Mutations in a minibinder designed against TsaE

The target was tRNA threonylcarbamoyladenosine biosynthesis protein TsaE from unclassified Candidatus Gracilibacteria.

Target sequence: MQKNEQIFEISDEKSLENIVPKLKKGDKIFFYGDLGAGKTTFIRAILRKFFDDEKIIVRSPTYTYYQEYGDATHGKVFHFDLYRLDDLENFYLIGGDEIIQNSESIALIEWPEILGDSVQPTKKIFISYDENSGKRIFRIEENQ

Starting binder sequence: SRAELEERLAKVRARMVHRKSVIEFFQRRLKELQAELAKDPGNKEIQEKIAKVKAQLVRRRGLYAESEAEEAELLAALA

Here is the predicted structure of the unmutated complex.
Amino acid sequence: MQKNEQIFEISDEKSLENIVPKLKKGDKIFFYGDLGAGKTTFIRAILRKFFDDEKIIVRSPTYTYYQEYGDATHGKVFHFDLYRLDDLENFYLIGGDEIIQNSESIALIEWPEILGDSVQPTKKIFISYDENSGKRIFRIEENQ
Amino acid sequence: SRAELEERLAKVRARMVHRKSVIEFFQRRLKELQAELAKDPGNKEIQEKIAKVKAQLVRRRGLYAESEAEEAELLAALA
């Protein structure tokens, strides 16, 4: 399948809501970027828009590996932070693969590198910060 | 509808493929750990890893069996 790519330059956080991707059941979205690039901030914008709830509190689940969000209307979204996991075995030990394989749920995954080819993302989001311009650069690739 | 049942069957079968691959992964991991333990028989860290892998295999075989039962129900409904 051909990849579709969009690039956005964002200078303030309020503009993030204008570029958040539309989520669908089964989405597996990999987030790339250095510490402080804005991955969790963007995930917060995504979750707030998807659940239509500006009060959702989102922190990276670095020590718990994932956090579930959901309600009866929208279903479940899982936010993963794999930074502290060493390998695929540990991902299996926490049951992460069962969550991601579920076609009815959505997964937002920070630090996906340990997954290698074992999980095929439906979207990749690359986030960088240009200190000279003060802008964040979002590159969104869709693999369908 | 028949189309809905066929879609559900395809999803169950994809899940079964995944669940089988994870069982095979832990089977290979168990063999590796058992070989490591043979070289260092008193190593409690390796013994603990083996116990965790064995527990995972029990759970993963259970998950696979659940999907086998779901497949059978869907096949019966499509018959």

Every structure and binding outcome described here came from computation, and none was measured experimentally.

The first mutant changed the binder's alanine 14 to methionine, arginine 15 to aspartate, valine 22 to alanine and arginine 29 to glutamine. These changes were predicted to hurt binding severely, and the mutant had no reliable bound model. In the starting design, Ala14 and Arg15 on helix 1 only grazed target Gln101, whereas Val22 packed against target Tyr92 and Arg29 formed a salt bridge with target Glu89. A smaller side chain at 22 and a neutral one at 29 may have weakened both sites.

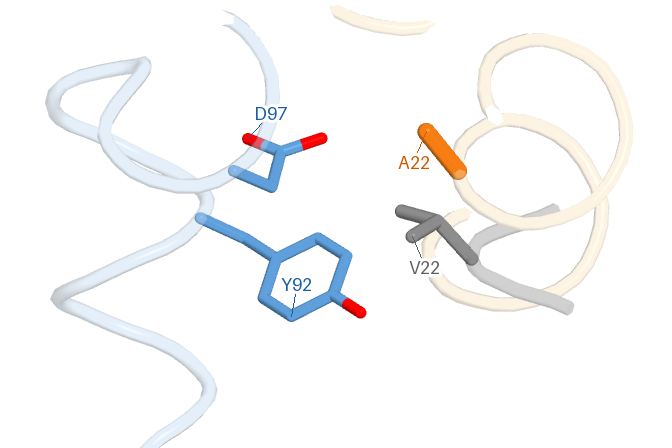
Binder valine 22 to alanine near target Tyr92 and Asp97, with the old side chain gray, the new one orange and target residues blue. The close-ups each come from a single predicted structure, whose polar contacts are dashed; only those that persist from model to model count as bonds in the text.

Once alanine 14 to methionine, valine 22 to leucine, arginine 29 to glutamine and arginine 60 to lysine were introduced, the binder was predicted to be far weaker and could not be placed with confidence. Arg60, on helix 2, had hydrogen-bonded to the backbone of target Tyr92 and formed salt bridges with target Asp97 and Glu98. Lysine keeps the charge but lacks the broad guanidinium group that can bridge several partners, a possible contributor to the loss.

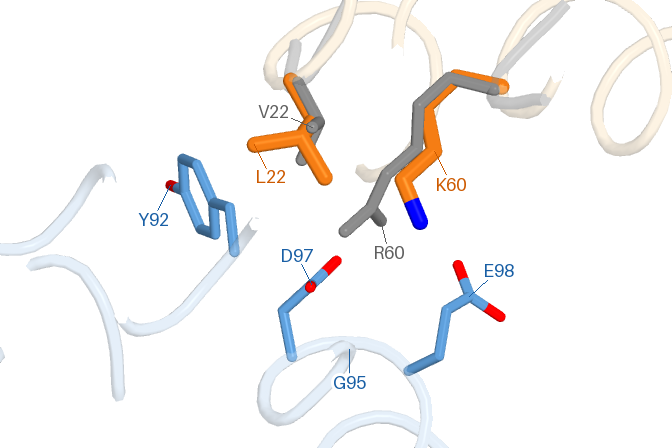
Arginine 60 to lysine and valine 22 to leucine, overlaid on the earlier pose near target Tyr92, Gly95, Asp97 and Glu98.

In terms of predicted binding, alanine 14 to glutamate, arginine 29 to alanine, glutamine 56 to tyrosine and leucine 63 to phenylalanine were a large step backward from the running best. No dependable complex emerged. Binder Gln56 had rested on target Leu93, and binder Leu63 on target Glu98. Aromatic rings may have crowded these helix 2 positions, while alanine at 29 could not pair with target Glu89.

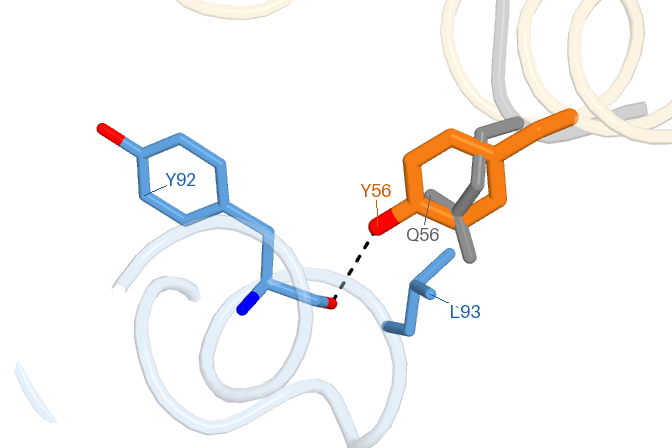
Glutamine 56 to tyrosine beside target Tyr92 and Leu93.

Arginine 15 to glutamine with arginine 59 to tryptophan counted as a predicted winner for binding the target, and this mutant became the running best. Binder Gln15 brushed target Gln101, as the arginine had. Arg59 on helix 2 had made no stable contact, but Trp59 lightly touched target Gly95 and Glu98. A flat indole ring can lie over the backbone exposed at a glycine, which may have helped, although neither mutation was tested alone. The gain came despite the loss of binder Arg60's salt bridge to target Glu98.

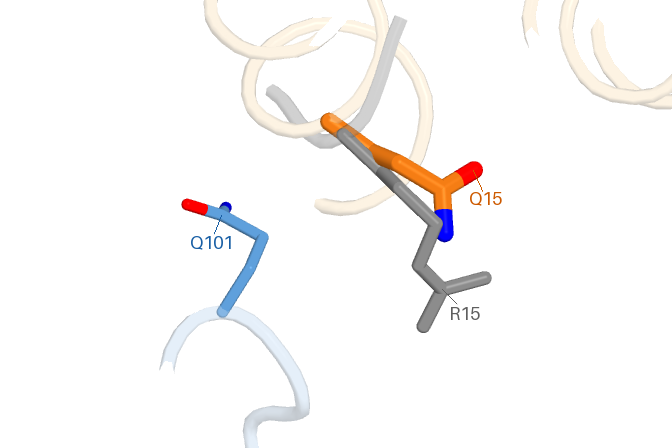
Arginine 15 to glutamine beside target Gln101.

Changing alanine 14 to methionine, valine 22 to isoleucine, phenylalanine 25 to tyrosine and arginine 60 to tryptophan was predicted to hurt binding greatly, leaving the bound arrangement uncertain. Binder Phe25 had packed against target Glu89 and Tyr92, and binder Val22 against the same tyrosine. Besides enlarging both side chains, the mutant removed the charge at 60 that had paired with target Asp97.

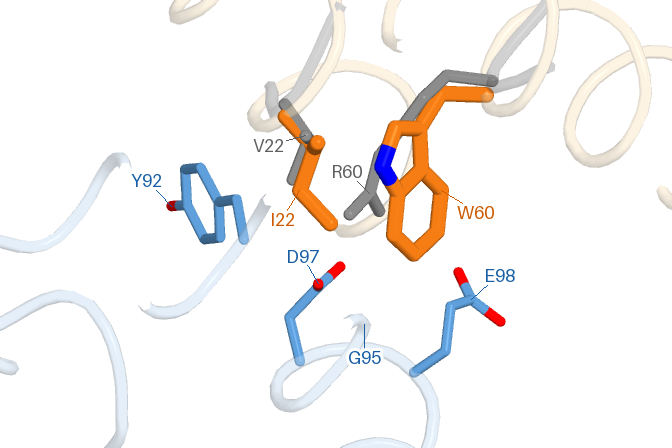
Arginine 60 to tryptophan and valine 22 to isoleucine, overlaid on the earlier pose near target Tyr92, Gly95, Asp97 and Glu98.

Once valine 17 to alanine and alanine 79 to asparagine were introduced, the binder was predicted to be neither appreciably tighter nor weaker, and the pair was not retained. Neither position, one on helix 1 and the other at the C-terminus, engaged the target consistently before or after mutation. The salt bridge from binder Lys11 to target Glu104 disappeared without evident cost.

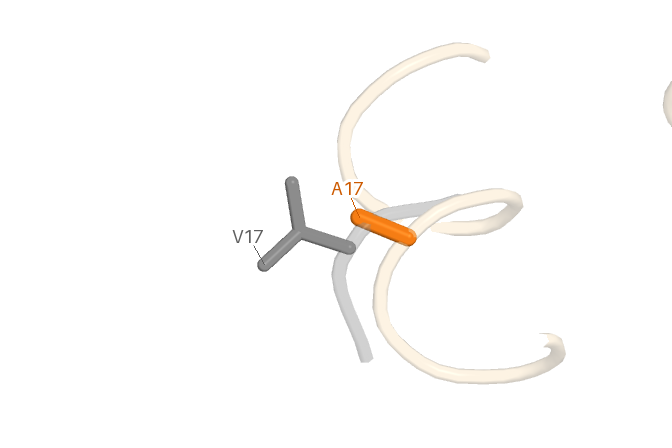
Valine 17 to alanine, with no target residue near enough to be drawn.

For modelled binding, alanine 14 to glutamate, glutamine 15 to glutamate, glutamine 56 to asparagine and arginine 60 to histidine were a major setback from the running best, with no trustworthy pose. The new glutamates replaced binder residues lying by target Gln101, on a surface that also carries Asp97, Glu98 and Glu104, so repulsion was plausible. Histidine, shorter than arginine and mostly uncharged, was also unlikely to preserve the salt bridge to target Asp97.

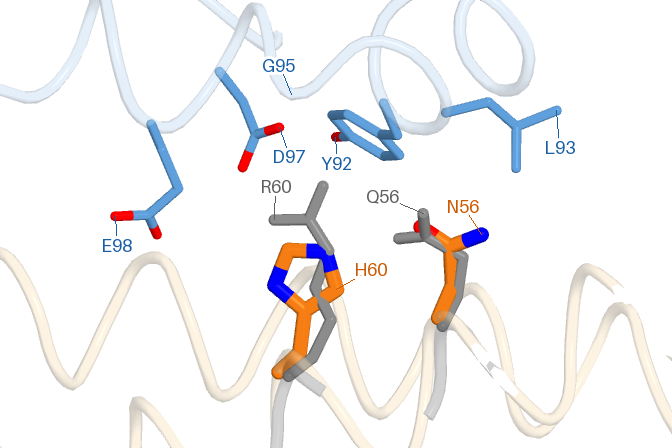
Arginine 60 to histidine and glutamine 56 to asparagine, overlaid on the earlier pose near target Tyr92, Leu93, Asp97 and Glu98.

Valine 22 to isoleucine with phenylalanine 26 to tyrosine was a predicted loser for binding, by a wide margin. Binder Ile22 still packed against target Tyr92. Binder Phe26, on helix 1, had covered both target Tyr92 and Leu93, but Tyr26 kept only the Tyr92 contact. The added hydroxyl may have fitted this hydrophobic patch poorly, though the extra bulk at 22 could also have contributed.

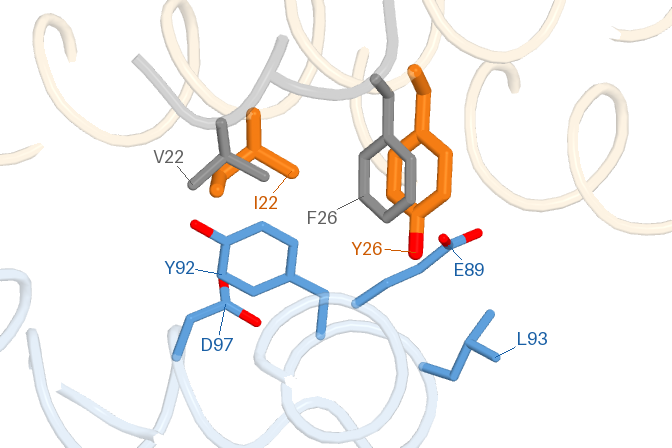
Phenylalanine 26 to tyrosine and valine 22 to isoleucine near target Glu89, Tyr92, Leu93 and Asp97.

The combination of lysine 11 to glutamate, phenylalanine 26 to leucine, arginine 29 to lysine and tryptophan 59 to valine was predicted to hurt binding badly and yielded no convincing complex. Binder Glu11 reversed the charge facing target Glu104. Leu26 offered less surface to target Tyr92 and Leu93, Lys29 shortened the reach toward target Glu89, and Val59 removed the ring near target Gly95. Their separate effects could not be resolved.

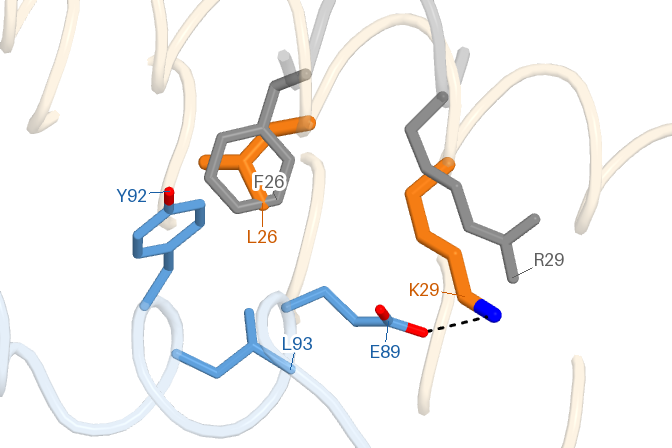
Phenylalanine 26 to leucine and arginine 29 to lysine near target Glu89, Tyr92 and Leu93.

With glutamine 15 to histidine, phenylalanine 25 to leucine, phenylalanine 26 to glutamine and arginine 60 to glutamine in place, the binder was expected to be much weaker, and its position on the target was unresolved. Polar Gln26 was probably a poor partner for target Tyr92 and Leu93. Gln60 could still donate hydrogen bonds but could not form a salt bridge with target Asp97.

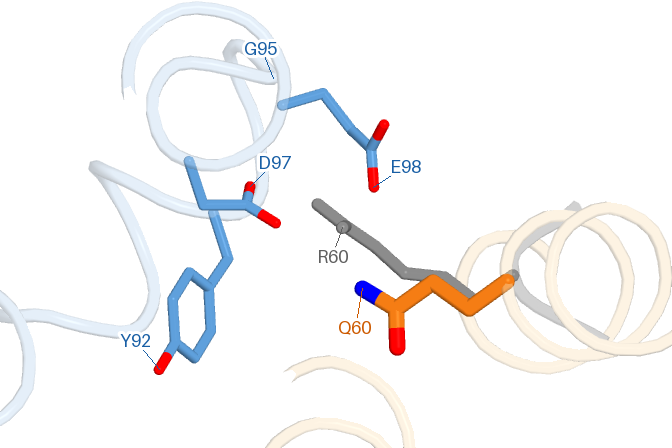
Arginine 60 to glutamine, overlaid on the earlier pose near target Tyr92, Gly95, Asp97 and Glu98.

In terms of predicted binding, alanine 14 to asparagine, phenylalanine 25 to tryptophan, arginine 60 to valine and leucine 63 to aspartate fell far behind the running best, again without a reliable pose. Binder Val60 had no side-chain donor for the backbone of target Tyr92 and no charge for Asp97. Asp63 put a carboxylate where leucine had packed against target Glu98, which probably added repulsion.

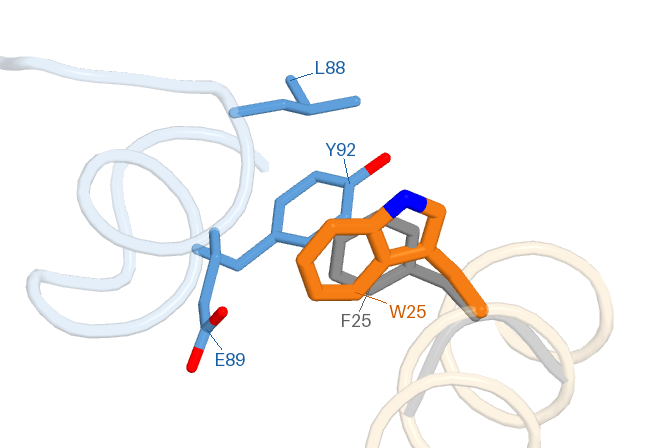
Phenylalanine 25 to tryptophan, overlaid on the earlier pose near target Leu88, Glu89 and Tyr92.

Alanine 14 to aspartate, arginine 19 to methionine, phenylalanine 25 to leucine and glutamine 56 to asparagine together rated as a heavy loser for predicted binding, and no credible complex was obtained. Binder Arg19, on helix 1, had formed a salt bridge with target Glu98, which methionine cannot do. Together with Asp14, this made the binder more negative opposite an acidic surface, a likely disadvantage.

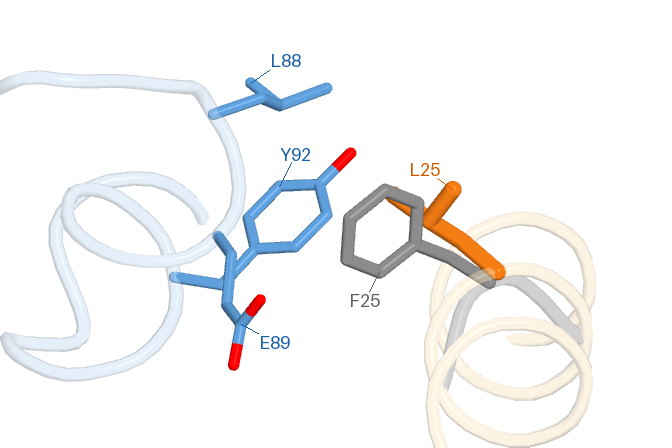
Phenylalanine 25 to leucine, overlaid on the earlier pose near target Leu88, Glu89 and Tyr92.

Changing phenylalanine 25 to leucine and phenylalanine 26 to tyrosine was predicted to hurt binding. Binder Leu25 lost the packing against target Glu89 and Tyr92, and Tyr26 held target Leu93 but not Tyr92. Binder Arg29 also stopped packing on target Glu89. A new hydrogen bond from binder Gln56 to the backbone of target Leu93, and closer packing of binder Trp59 on target Gly95, did not compensate. In both mutants carrying it, Tyr26 covered only part of the patch that phenylalanine had spanned.

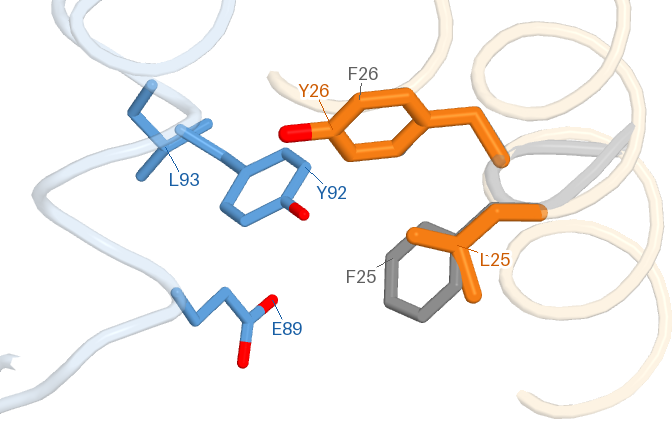
Phenylalanine 26 to tyrosine and phenylalanine 25 to leucine near target Glu89, Tyr92 and Leu93, with the old binder overlaid on the new pose.

Once valine 17 to alanine, phenylalanine 25 to threonine, valine 53 to isoleucine and glutamine 56 to serine were introduced, the binder was predicted to be tighter, and all four mutations passed into the running best. Binder Ala17 stayed clear of the target, Thr25 gave up the packing on target Glu89 and Tyr92, and Ser56 only skimmed target Leu93. Ile53, on helix 2, added a light touch on Leu93 to the one valine had made on Glu89. Elsewhere, binder Arg19 gained packing on target Glu98, Lys52 on target Leu93 and Trp59 on target Gly95. The smaller side chains may have let the helices settle differently, but no single mutation could be credited.

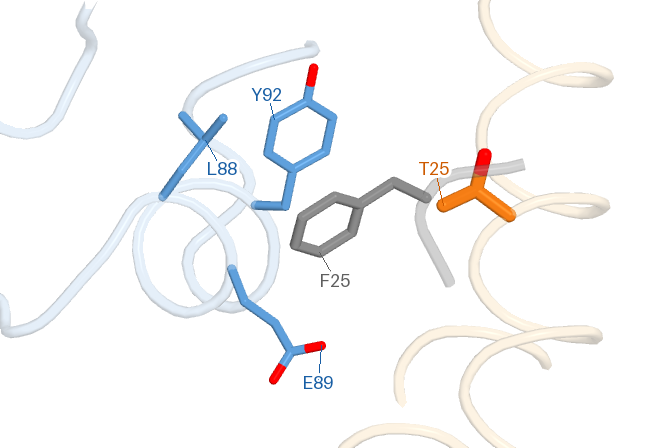
Phenylalanine 25 to threonine near target Leu88, Glu89 and Tyr92.

For predicted binding, lysine 49 to arginine with isoleucine 53 to glutamate was a long step back from the running best. Binder Arg49, on helix 2, kept the lysine's salt bridge with target Glu89 and added packing on target Leu93, while binder Lys52 lost its hold on that leucine. Glu53 still grazed Leu93 but no longer touched Glu89. Placing an acid beside a hydrophobic residue and near another acid may have been costly.

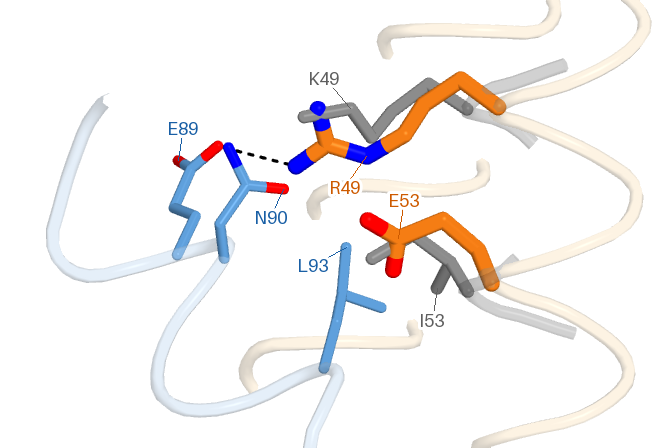
Lysine 49 to arginine and isoleucine 53 to glutamate near target Glu89, Asn90 and Leu93.

Arginine 19 to glutamine with isoleucine 53 to phenylalanine was judged a predicted loser for binding, and by a large amount. Binder Phe53 packed against target Glu89 and Leu93 more fully than isoleucine had. Binder Gln19, however, exchanged the salt bridge and packing on target Glu98 for a hydrogen bond. The lost charge pairing was a plausible cause, although strain from the larger ring was not excluded.

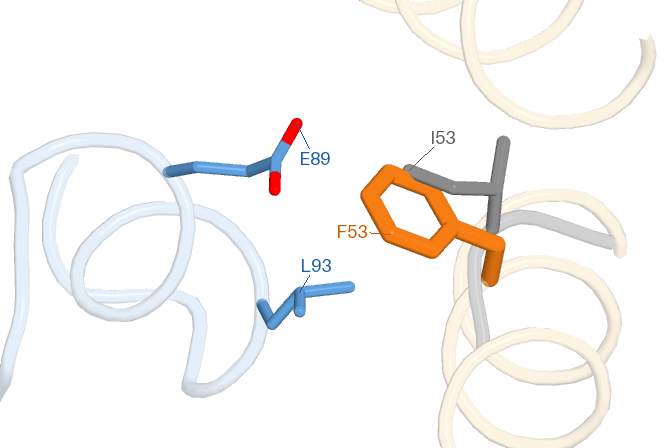
Isoleucine 53 to phenylalanine beside target Glu89 and Leu93.

The best design overall carried arginine 15 to glutamine, valine 17 to alanine, phenylalanine 25 to threonine, valine 53 to isoleucine, glutamine 56 to serine and arginine 59 to tryptophan. It had a confidently modelled interface and was predicted to bind far better than the starting design.

Final binder sequence: SRAELEERLAKVRAQMAHRKSVIETFQRRLKELQAELAKDPGNKEIQEKIAKIKASLVWRRGLYAESEAEEAELLAALA

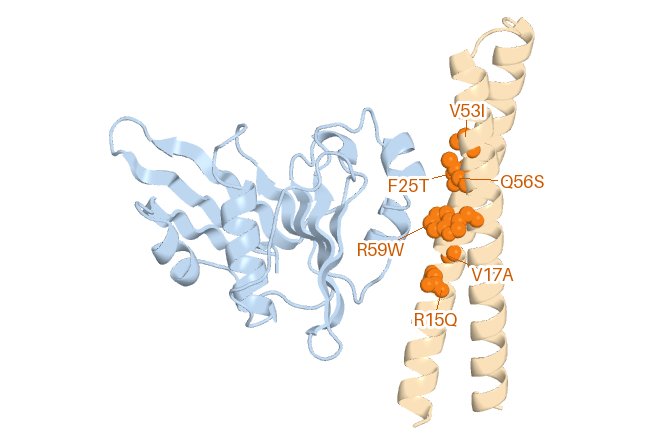
The whole final complex, with the target pale blue, the binder pale orange and the side chains that differ from the start as orange spheres.

The predictions favored a binder that covered the target's Tyr92 and Leu93 with hydrophobic side chains and met the surrounding acids with positive charge. Binder Val22 and Phe26 supplied that cover, supported by Lys52 on Leu93, while Trp59 lay over target Gly95 and Glu98, and Leu63 against Glu98. Among the binder's basic residues, Arg29 and Lys49 paired with target Glu89, Arg19 with Glu98, Lys11 with Glu104, and Arg60 with Asp97 while also bonding to the Tyr92 backbone. Binder His18, never mutated, hydrogen-bonded to target Asp97 and packed on Gln101. Small polar residues were acceptable at binder positions 25 and 56, alongside isoleucine at 53.

The predictions argued against adding acidic residues to the binding face, or replacing binder Arg19, Val22, Phe26, Arg29 or Arg60, even with similar side chains. Every mutant that enlarged Ala14 also fared poorly. Because mutations were always tested in groups, these preferences remained inferences from combinations.